# Shaping a helical minibinder around an exposed phenylalanine

A phenylalanine juts from a loop between two strands of the target, with a leucine beside it and a helical patch bearing a tryptophan nearby. This largely hydrophobic site belongs to a ganglioside GM2 activator-like protein from Neoheterodontei, and the binder facing it is a 69-residue, two-helix miniprotein. Every structure and binding outcome here is a computer prediction, not a measurement.

Target sequence: MQHIVCFVAALSLASATLKFQLHECHTQNPILHLSNPHLSADTVHIPGPETGDVDVQILRPVDGSYTLDVHVQTHVLFGFVDVPCISNLGSCSYDLCGILSGQQFNNTHHCPLEIAASSPDFPCACPFDAGNYHLNPTTFQIPELSGLLKWLASGDYKVHFTIKNTRTSEVVACYDVQFTTAADCSGISCLFGRKRVSKRNAFGVAFTVDI

Starting binder: QSLEEKIEMFKNFAKMKGEQVDELLEELKNADDGDKQRKSDIIKLILFPLRVIRKNFILLVEDAIRRSQ

Structure prediction before any mutation:
Amino acid sequence: MQHIVCFVAALSLASATLKFQLHECHTQNPILHLSNPHLSADTVHIPGPETGDVDVQILRPVDGSYTLDVHVQTHVLFGFVDVPCISNLGSCSYDLCGILSGQQFNNTHHCPLEIAASSPDFPCACPFDAGNYHLNPTTFQIPELSGLLKWLASGDYKVHFTIKNTRTSEVVACYDVQFTTAADCSGISCLFGRKRVSKRNAFGVAFTVDI
Amino acid sequence: QSLEEKIEMFKNFAKMKGEQVDELLEELKNADDGDKQRKSDIIKLILFPLRVIRKNFILLVEDAIRRSQ
Repeated sequence: MQHIVCFVAALSLASATLKFQLHECHTQNPILHLSNPHLSADTVHIPGPETGDVDVQILRPVDGSYTLDVHVQTHVLFGFVDVPCISNLGSCSYDLCGILSGQQFNNTHHCPLEIAASSPDFPCACPFDAGNYHLNPTTFQIPELSGLLKWLASGDYKVHFTIKNTRTSEVVACYDVQFTTAADCSGISCLFGRKRVSKRNAFGVAFTVDI
Repeated sequence: QSLEEKIEMFKNFAKMKGEQVDELLEELKNADDGDKQRKSDIIKLILFPLRVIRKNFILLVEDAIRRSQ
């Protein structure tokens, strides 16, 4: 068990590390543009705090008419493989306004507390009015990997996402994102077994963890 | 990196994924029979490491063919 996390960490050190990048792909009639994204580090730590900021231009109002389609790939050993959609994590489709408000993940906050604290004028719930917005540097706490998600250990990730009109299927935003994660092999848990305990994570996924 | 080294890396990787499958099979065994969604999710999680092994084996074989040309 602990050797899997350490082995994946060693593979990540031996392979090319993907720097954080965000690239817009072609859309005929875009509804928004993202620009000037910044992460505090090239490697996202799991778990850990990560700080980021971005500029958002909204060209016309964003309401409940849109779907977010996400396609995730991860590098494993010799190449990239698709990450399936399991319990609303991975290559999934989401109601856009639902995920932005946190309702999709059983979150009762309309605005994530981190965004409300860093960027009180930033729109964080639908409807989003047209305009130019800046997300100030905002620190998010990346949660610890659950037992069922241990196979999503440290490595390189490629994410392709599109925003489409749910009724017409018109694609109104398209982005390619890449980044690297590191799952810290902290303390004795890397070297020793744990008792199994069932619990739910922040995403509502039931899992077993060794303690 | 030699082909022999990549073959050894793949064998160790596949063993590690087999251990992951063993854990998921135990989780499936312990899942409540009435919780169909949890059982379905565990089955999808078991199938993923198997697909990962297959993909990396194919990539290894393709590399071996390229080296022989």

At the start, the binder's Lys6, Met9, Phe10, Leu59 and Leu60 surround that phenylalanine, target Phe78, while binder Asn56 hydrogen-bonds to the backbone there. Binder Asp41, Leu45 and Phe48 cover a second area around target Ile86 and Trp151. Each candidate is built on the current lead, the best design so far, and compared with it. All mutations are in the binder.

## 1. Pro49→Ile

The Pro49→Ile variant is predicted to be a far stronger binder than the starting design. Neither residue makes steady contact with the target, although the binder's pose shifts. Proline lacks the backbone NH that helical hydrogen bonding needs, so replacing it probably gives the second helix a better shape. This becomes the current lead.

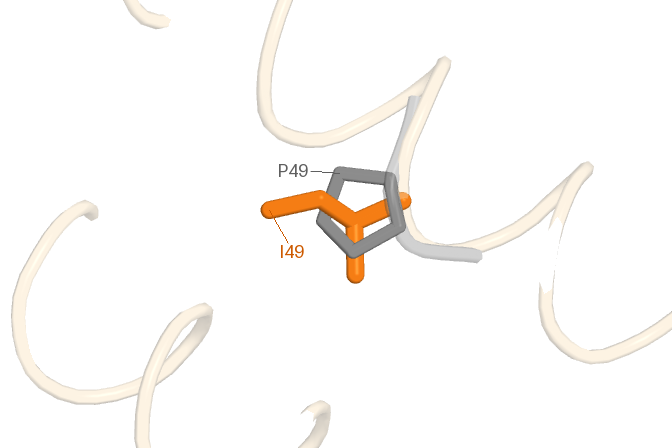
Pro49→Ile, with the old side chain in gray and the new in orange; target residues, blue in other close-ups, are too distant to appear. Dashes in these pictures mark polar contacts in a single prediction; the text counts only contacts that most of the models share.

## 2. Lys6→Met/Asp41→Asn/Lys55→Phe

Lys6→Met/Asp41→Asn/Lys55→Phe appears detrimental to predicted binding. Met6 and Asn41 keep their predecessors' contacts, and Phe55 reaches beyond target Val81 to Val76, Gly79 and Phe80. But the binder shifts, separating its Met9 from target Phe78 and its Val52 from target Val81. Those losses may outweigh the ring's wider reach, and the lead stays.

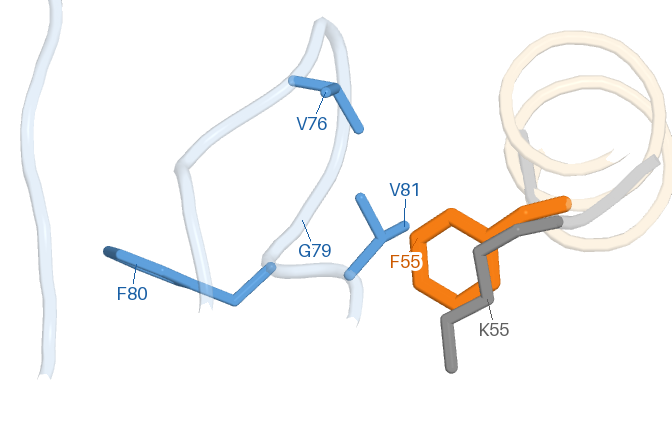
Lys55→Phe beside target Val76, Gly79, Phe80 and Val81.

## 3. Leu59→Met/Leu60→Tyr

The computed binding verdict on Leu59→Met/Leu60→Tyr: much worse. Both leucines rest against target Phe78 in the lead, whereas this candidate cannot be placed reliably on the target. A flexible methionine and a bulky tyrosine may cradle the ring poorly, though either mutation could be responsible.

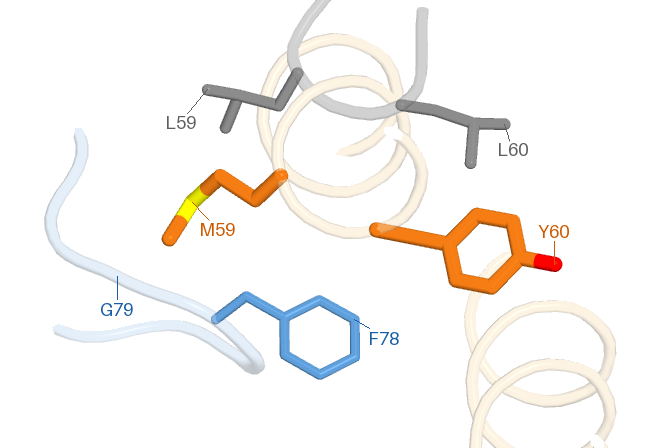
Leu59→Met/Leu60→Tyr near target Phe78 and Gly79.

## 4. Asp41→Phe/Asn56→Asp

The Asp41→Phe/Asn56→Asp variant is expected to bind far more weakly than the current lead, and its position on the target is uncertain. Phenylalanine cannot reproduce the hydrogen bond from Asp41 to target Ser87. Aspartate, meanwhile, lacks the amide donor that Asn56 can offer the backbone at target Val76 and Phe78. Either loss could explain the result.

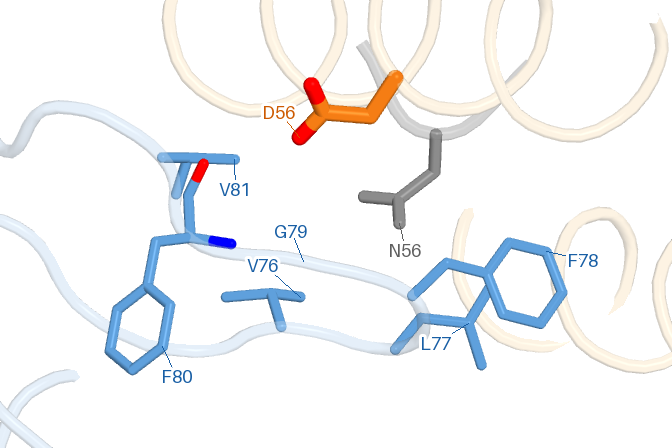
Asn56→Asp, overlaid on the lead's pose, with target Val76 through Val81.

## 5. Gln1→Pro/Lys17→Ala/Leu45→Met

Gln1→Pro/Lys17→Ala/Leu45→Met appears beneficial to modelled binding. Position 1 has no steady target contact before or after, and Ala17 gives up the lysine's faint brush with target Trp151. Met45 also leaves Trp151 but holds target Ile86 and Leu148, while a shift in pose brings binder Met9 against target Leu77. These contacts do not clearly explain the gain. All three mutations carry forward.

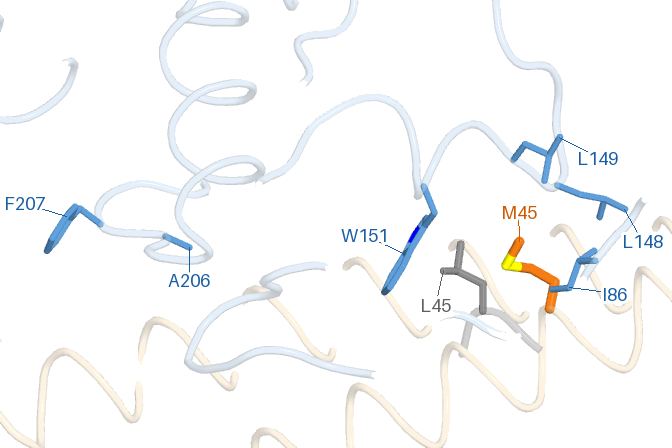
Leu45→Met among target residues including Ile86, Leu148 and Trp151.

## 6. Asp41→Ile/Met45→Leu/Val52→Leu

For Asp41→Ile/Met45→Leu/Val52→Leu, the verdict is a sharp fall in predicted binding, with no dependable pose. Leucine already occupied position 45 in earlier leads, so suspicion falls more on the other mutations. Isoleucine's side chain cannot hydrogen-bond to target Ser87, and Leu52 may crowd target Val76 and Val81.

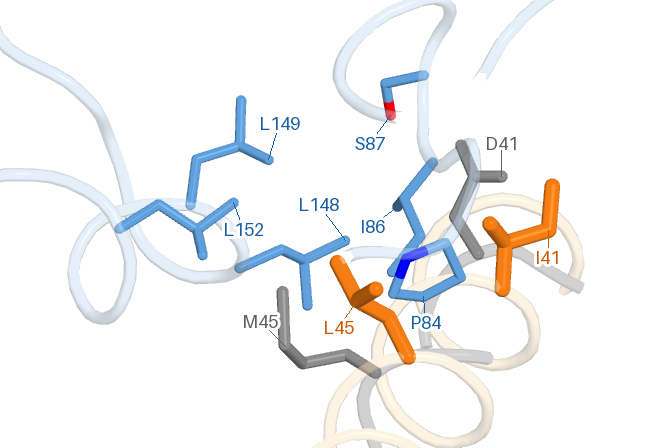
Met45→Leu and Asp41→Ile, overlaid on the lead's pose, near target Ile86, Ser87 and Leu148.

## 7. Val52→Ala

The Val52→Ala variant is modelled as a far weaker binder than the current lead. Alanine keeps target Val81 but loses Val76, and the binder moves. Its Met45 and Ile53 gain contacts, but Phe10 leaves target Leu77 and Phe78, and Lys44 leaves target Ile86. In this sequence background, the cost may come from the wider rearrangement.

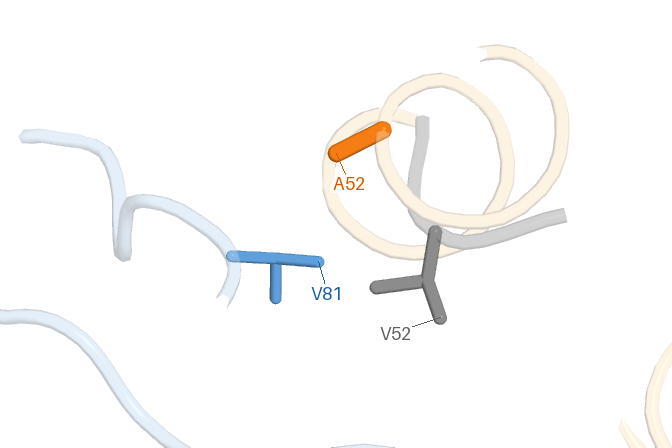
Val52→Ala beside target Val81, with the lead overlaid on the new pose.

## 8. Gln20→Val/Asp41→Met/Val52→Ile

Gln20→Val/Asp41→Met/Val52→Ile appears highly detrimental to computed binding, and no trustworthy complex emerges. In the lead, Gln20 only grazes target Trp151, while Asp41 bonds to target Ser87 and Val52 meets target Val76 and Val81. Losing that polar bond or adding bulk at position 52 could each contribute.

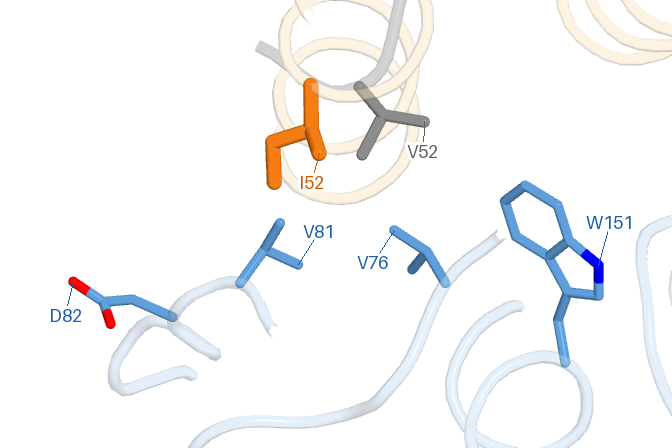
Val52→Ile with target Val76, Val81, Asp82 and Trp151.

## 9. Ile42→Leu/Asn56→His/Leu59→Arg

The predicted verdict on Ile42→Leu/Asn56→His/Leu59→Arg: binding is much worse, and the pose is unresolved. The lead's Ile42 touches target Leu148, while Asn56 and Leu59 engage the target's Phe78 loop. Histidine may miss asparagine's hydrogen-bond geometry, and arginine brings charge to a hydrophobic contact, but their effects cannot be separated.

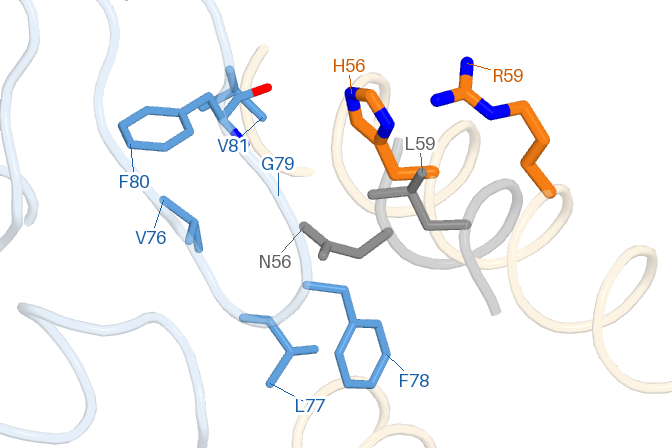
Asn56→His and Leu59→Arg, overlaid on the lead's pose, beside target Val76 through Val81.

## 10. Phe13→Leu

The Phe13→Leu variant is predicted to bind about as well as the current lead. Leucine keeps target Leu77 and trades Val76 for Phe192. Elsewhere, binder Phe48 and Val52 gain contacts as Phe10 loses target Leu77 and Phe78. An aromatic ring seems optional at position 13, but the lead retains it.

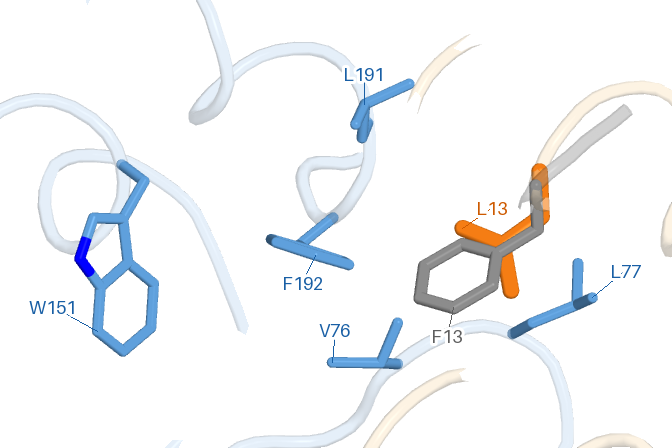
Phe13→Leu with target residues including Val76, Leu77 and Phe192.

## 11. Phe13→Gln/Phe48→Tyr

Phe13→Gln/Phe48→Tyr appears harmful to predicted binding. Gln13 keeps target Leu77 but loses Val76, and Tyr48 keeps target Val81, Val83 and Pro84 but loses Leu152. The pose shifts, and other contacts lapse, including binder Asn56's hydrogen bond to target Val76. Both mutations add polarity, which plausibly suits these greasy surfaces poorly.

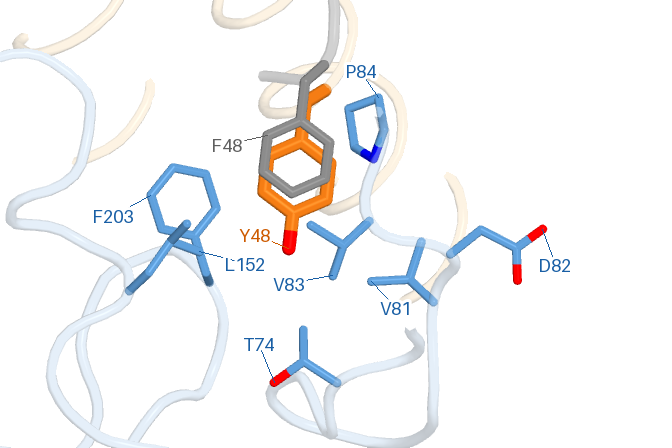
Phe48→Tyr near target Val81, Val83, Pro84 and Leu152.

## 12. Met9→Glu/Val52→Ala

The computed binding verdict on Met9→Glu/Val52→Ala: improved. Glu9 only skims target Leu77 and Phe78, where methionine sat firmly, and Ala52 again keeps only target Val81. As the pose shifts, binder Phe48 gains target Asp82.

Val52→Ala alone fared far worse, so its effect evidently depends on context. This time binder Phe10 and Lys44 hold their contacts, perhaps because Glu9 lets the helices settle differently. Both mutations join the current lead.

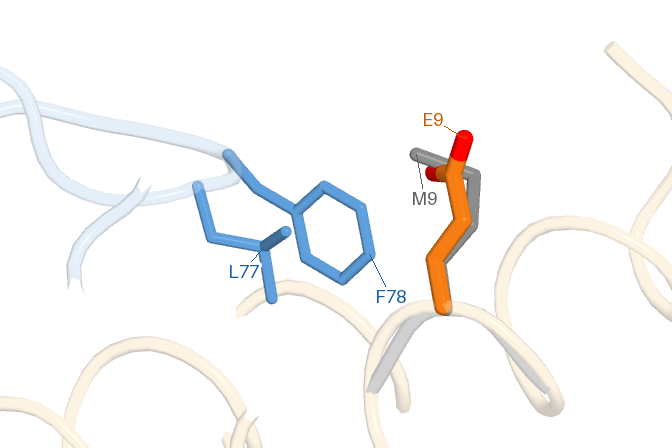
Met9→Glu beside target Leu77 and Phe78, with the previous lead overlaid on the new pose.

## 13. Phe10→Tyr/Met16→Glu/Gln20→Lys

The Phe10→Tyr/Met16→Glu/Gln20→Lys variant is essentially no different from the current lead in predicted binding. Tyr10 preserves contact with target Leu77 and Phe78, Glu16 drops target Ala202, and Lys20 reaches target Leu191 as well as Trp151. Gains and losses across the interface may cancel, and the mutations are not kept.

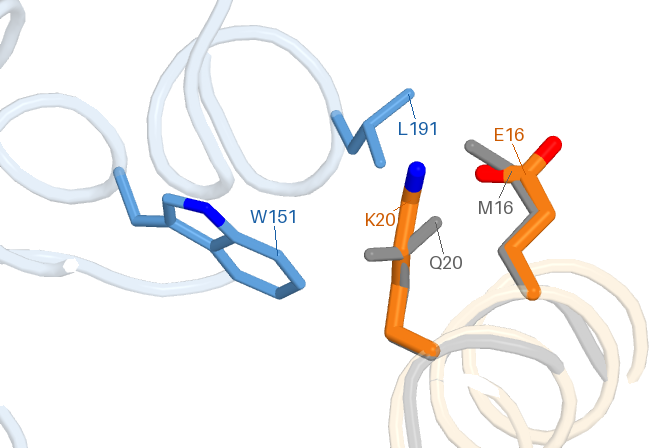
Gln20→Lys and Met16→Glu with target Trp151 and Leu191, the lead overlaid on the new pose.

## 14. Met45→Ile/Phe48→Arg

Met45→Ile/Phe48→Arg appears severely detrimental to modelled binding. Ile45 touches the same target residues as methionine. Arg48 hydrogen-bonds to target Thr74 and meets Pro84 and Phe192, but abandons Val81, Asp82, Val83 and Leu152. Arginine is therefore the likelier cause, as a new hydrogen bond may not repay so much lost hydrophobic coverage.

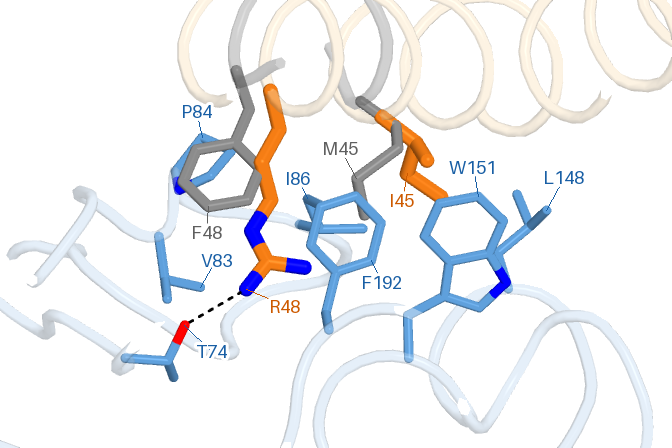
Phe48→Arg and Met45→Ile among target residues including Thr74, Pro84, Ile86 and Trp151.

## 15. Phe13→Val/Asp41→Asn

For Phe13→Val/Asp41→Asn, the verdict is far weaker predicted binding, without a reliable pose. Valine is short and favors helices less, so it may not replace Phe13 against target Val76, Leu77 and Phe203. Asn41 kept the bond to target Ser87 in candidate 2, but that design also fell behind, so losing the charge may matter too.

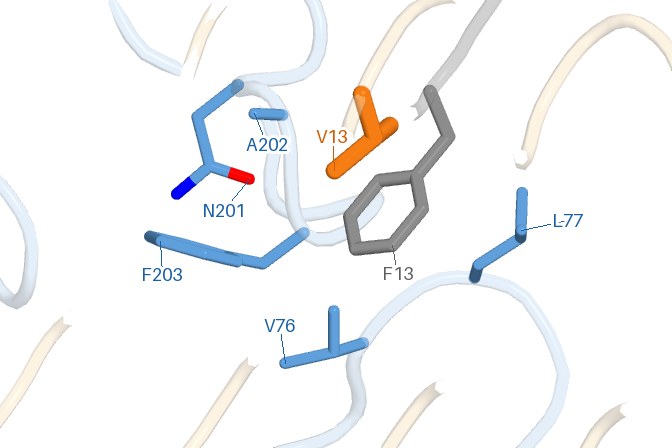
Phe13→Val, overlaid on the lead's pose, near target Val76, Leu77 and Phe203.

## 16. Ser68→Ala

The Ser68→Ala variant is expected to bind much like the current lead. The position lies at the far end of the second helix, where neither side chain steadily touches the target, which probably explains the indifference. Serine stays.

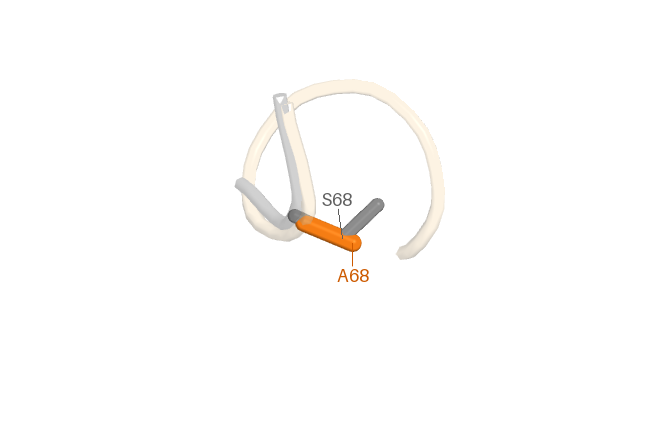
Ser68→Ala, with no target residue near enough to be drawn.

## 17. Glu9→Asp/Ile42→Val/Ile49→Val

Glu9→Asp/Ile42→Val/Ile49→Val appears very damaging to computed binding, leaving no convincing placement. In the lead, Glu9 lies at the edge of the target's Phe78 loop, Ile42 touches target Leu148, and Ile49 now meets target Trp151. Each mutation removes just one carbon, but together they may loosen the packing and weaken the helices.

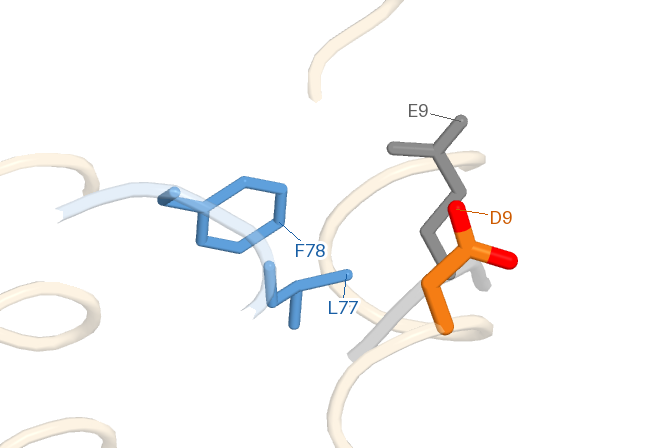
Glu9→Asp, overlaid on the lead's pose, beside target Leu77 and Phe78.

## 18. Glu9→Met/Phe48→Met

The predicted binding verdict on Glu9→Met/Phe48→Met: steady. Met9 regains firm contact with target Leu77 and Phe78, while Met48 retains only target Val83 and Pro84. Binder Lys55 gains packing against target Phe80, and Phe10 loses target Phe78. These changes may offset one another, and Ala52 evidently can be tolerated without Glu9. The lead is unchanged.

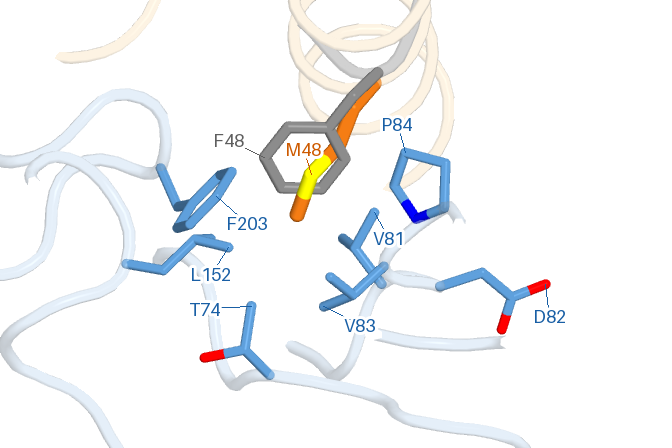
Phe48→Met with target residues including Val81, Val83, Pro84 and Leu152.

## The resulting design

Candidate 12 is the best overall, with a confidently modelled interface and far better predicted binding than the start. It carries Gln1→Pro/Met9→Glu/Lys17→Ala/Leu45→Met/Pro49→Ile/Val52→Ala.

Final binder: PSLEEKIEEFKNFAKMAGEQVDELLEELKNADDGDKQRKSDIIKMILFILRAIRKNFILLVEDAIRRSQ

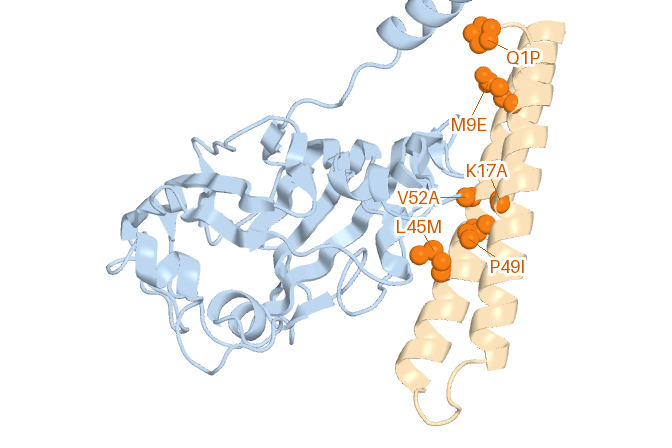
The whole final complex, with the target in pale blue, the binder in pale orange and side chains that differ from the start as orange spheres.

## What this target wants from a binder

The predictions favor a hydrophobic cradle for target Leu77 and Phe78, built from binder Phe10, Phe13, Leu59 and Leu60. Leucine also serves at position 13, and tyrosine at 10 is tolerated in one combination. Along the second helix, they favor a large nonpolar residue at 48 over target Val81 to Pro84, with binder Ile42, Met45 and Ile49 covering the patch formed by target Ile86, Leu148 and Trp151.

They also favor keeping the polar anchors, Asp41 for target Ser87 and Asn56 for the backbone of target Val76 and Phe78. Every candidate altering either falls behind, though always alongside other mutations.

Position 52 seems to suit a small side chain, with the choice between valine and alanine depending on the rest of the binder. The predictions argue against proline at 49 and, more tentatively, against polar or charged groups at 13, 48 and 59. Extra contacts at one position are no guarantee of stronger predicted binding, because the whole binder can move in response.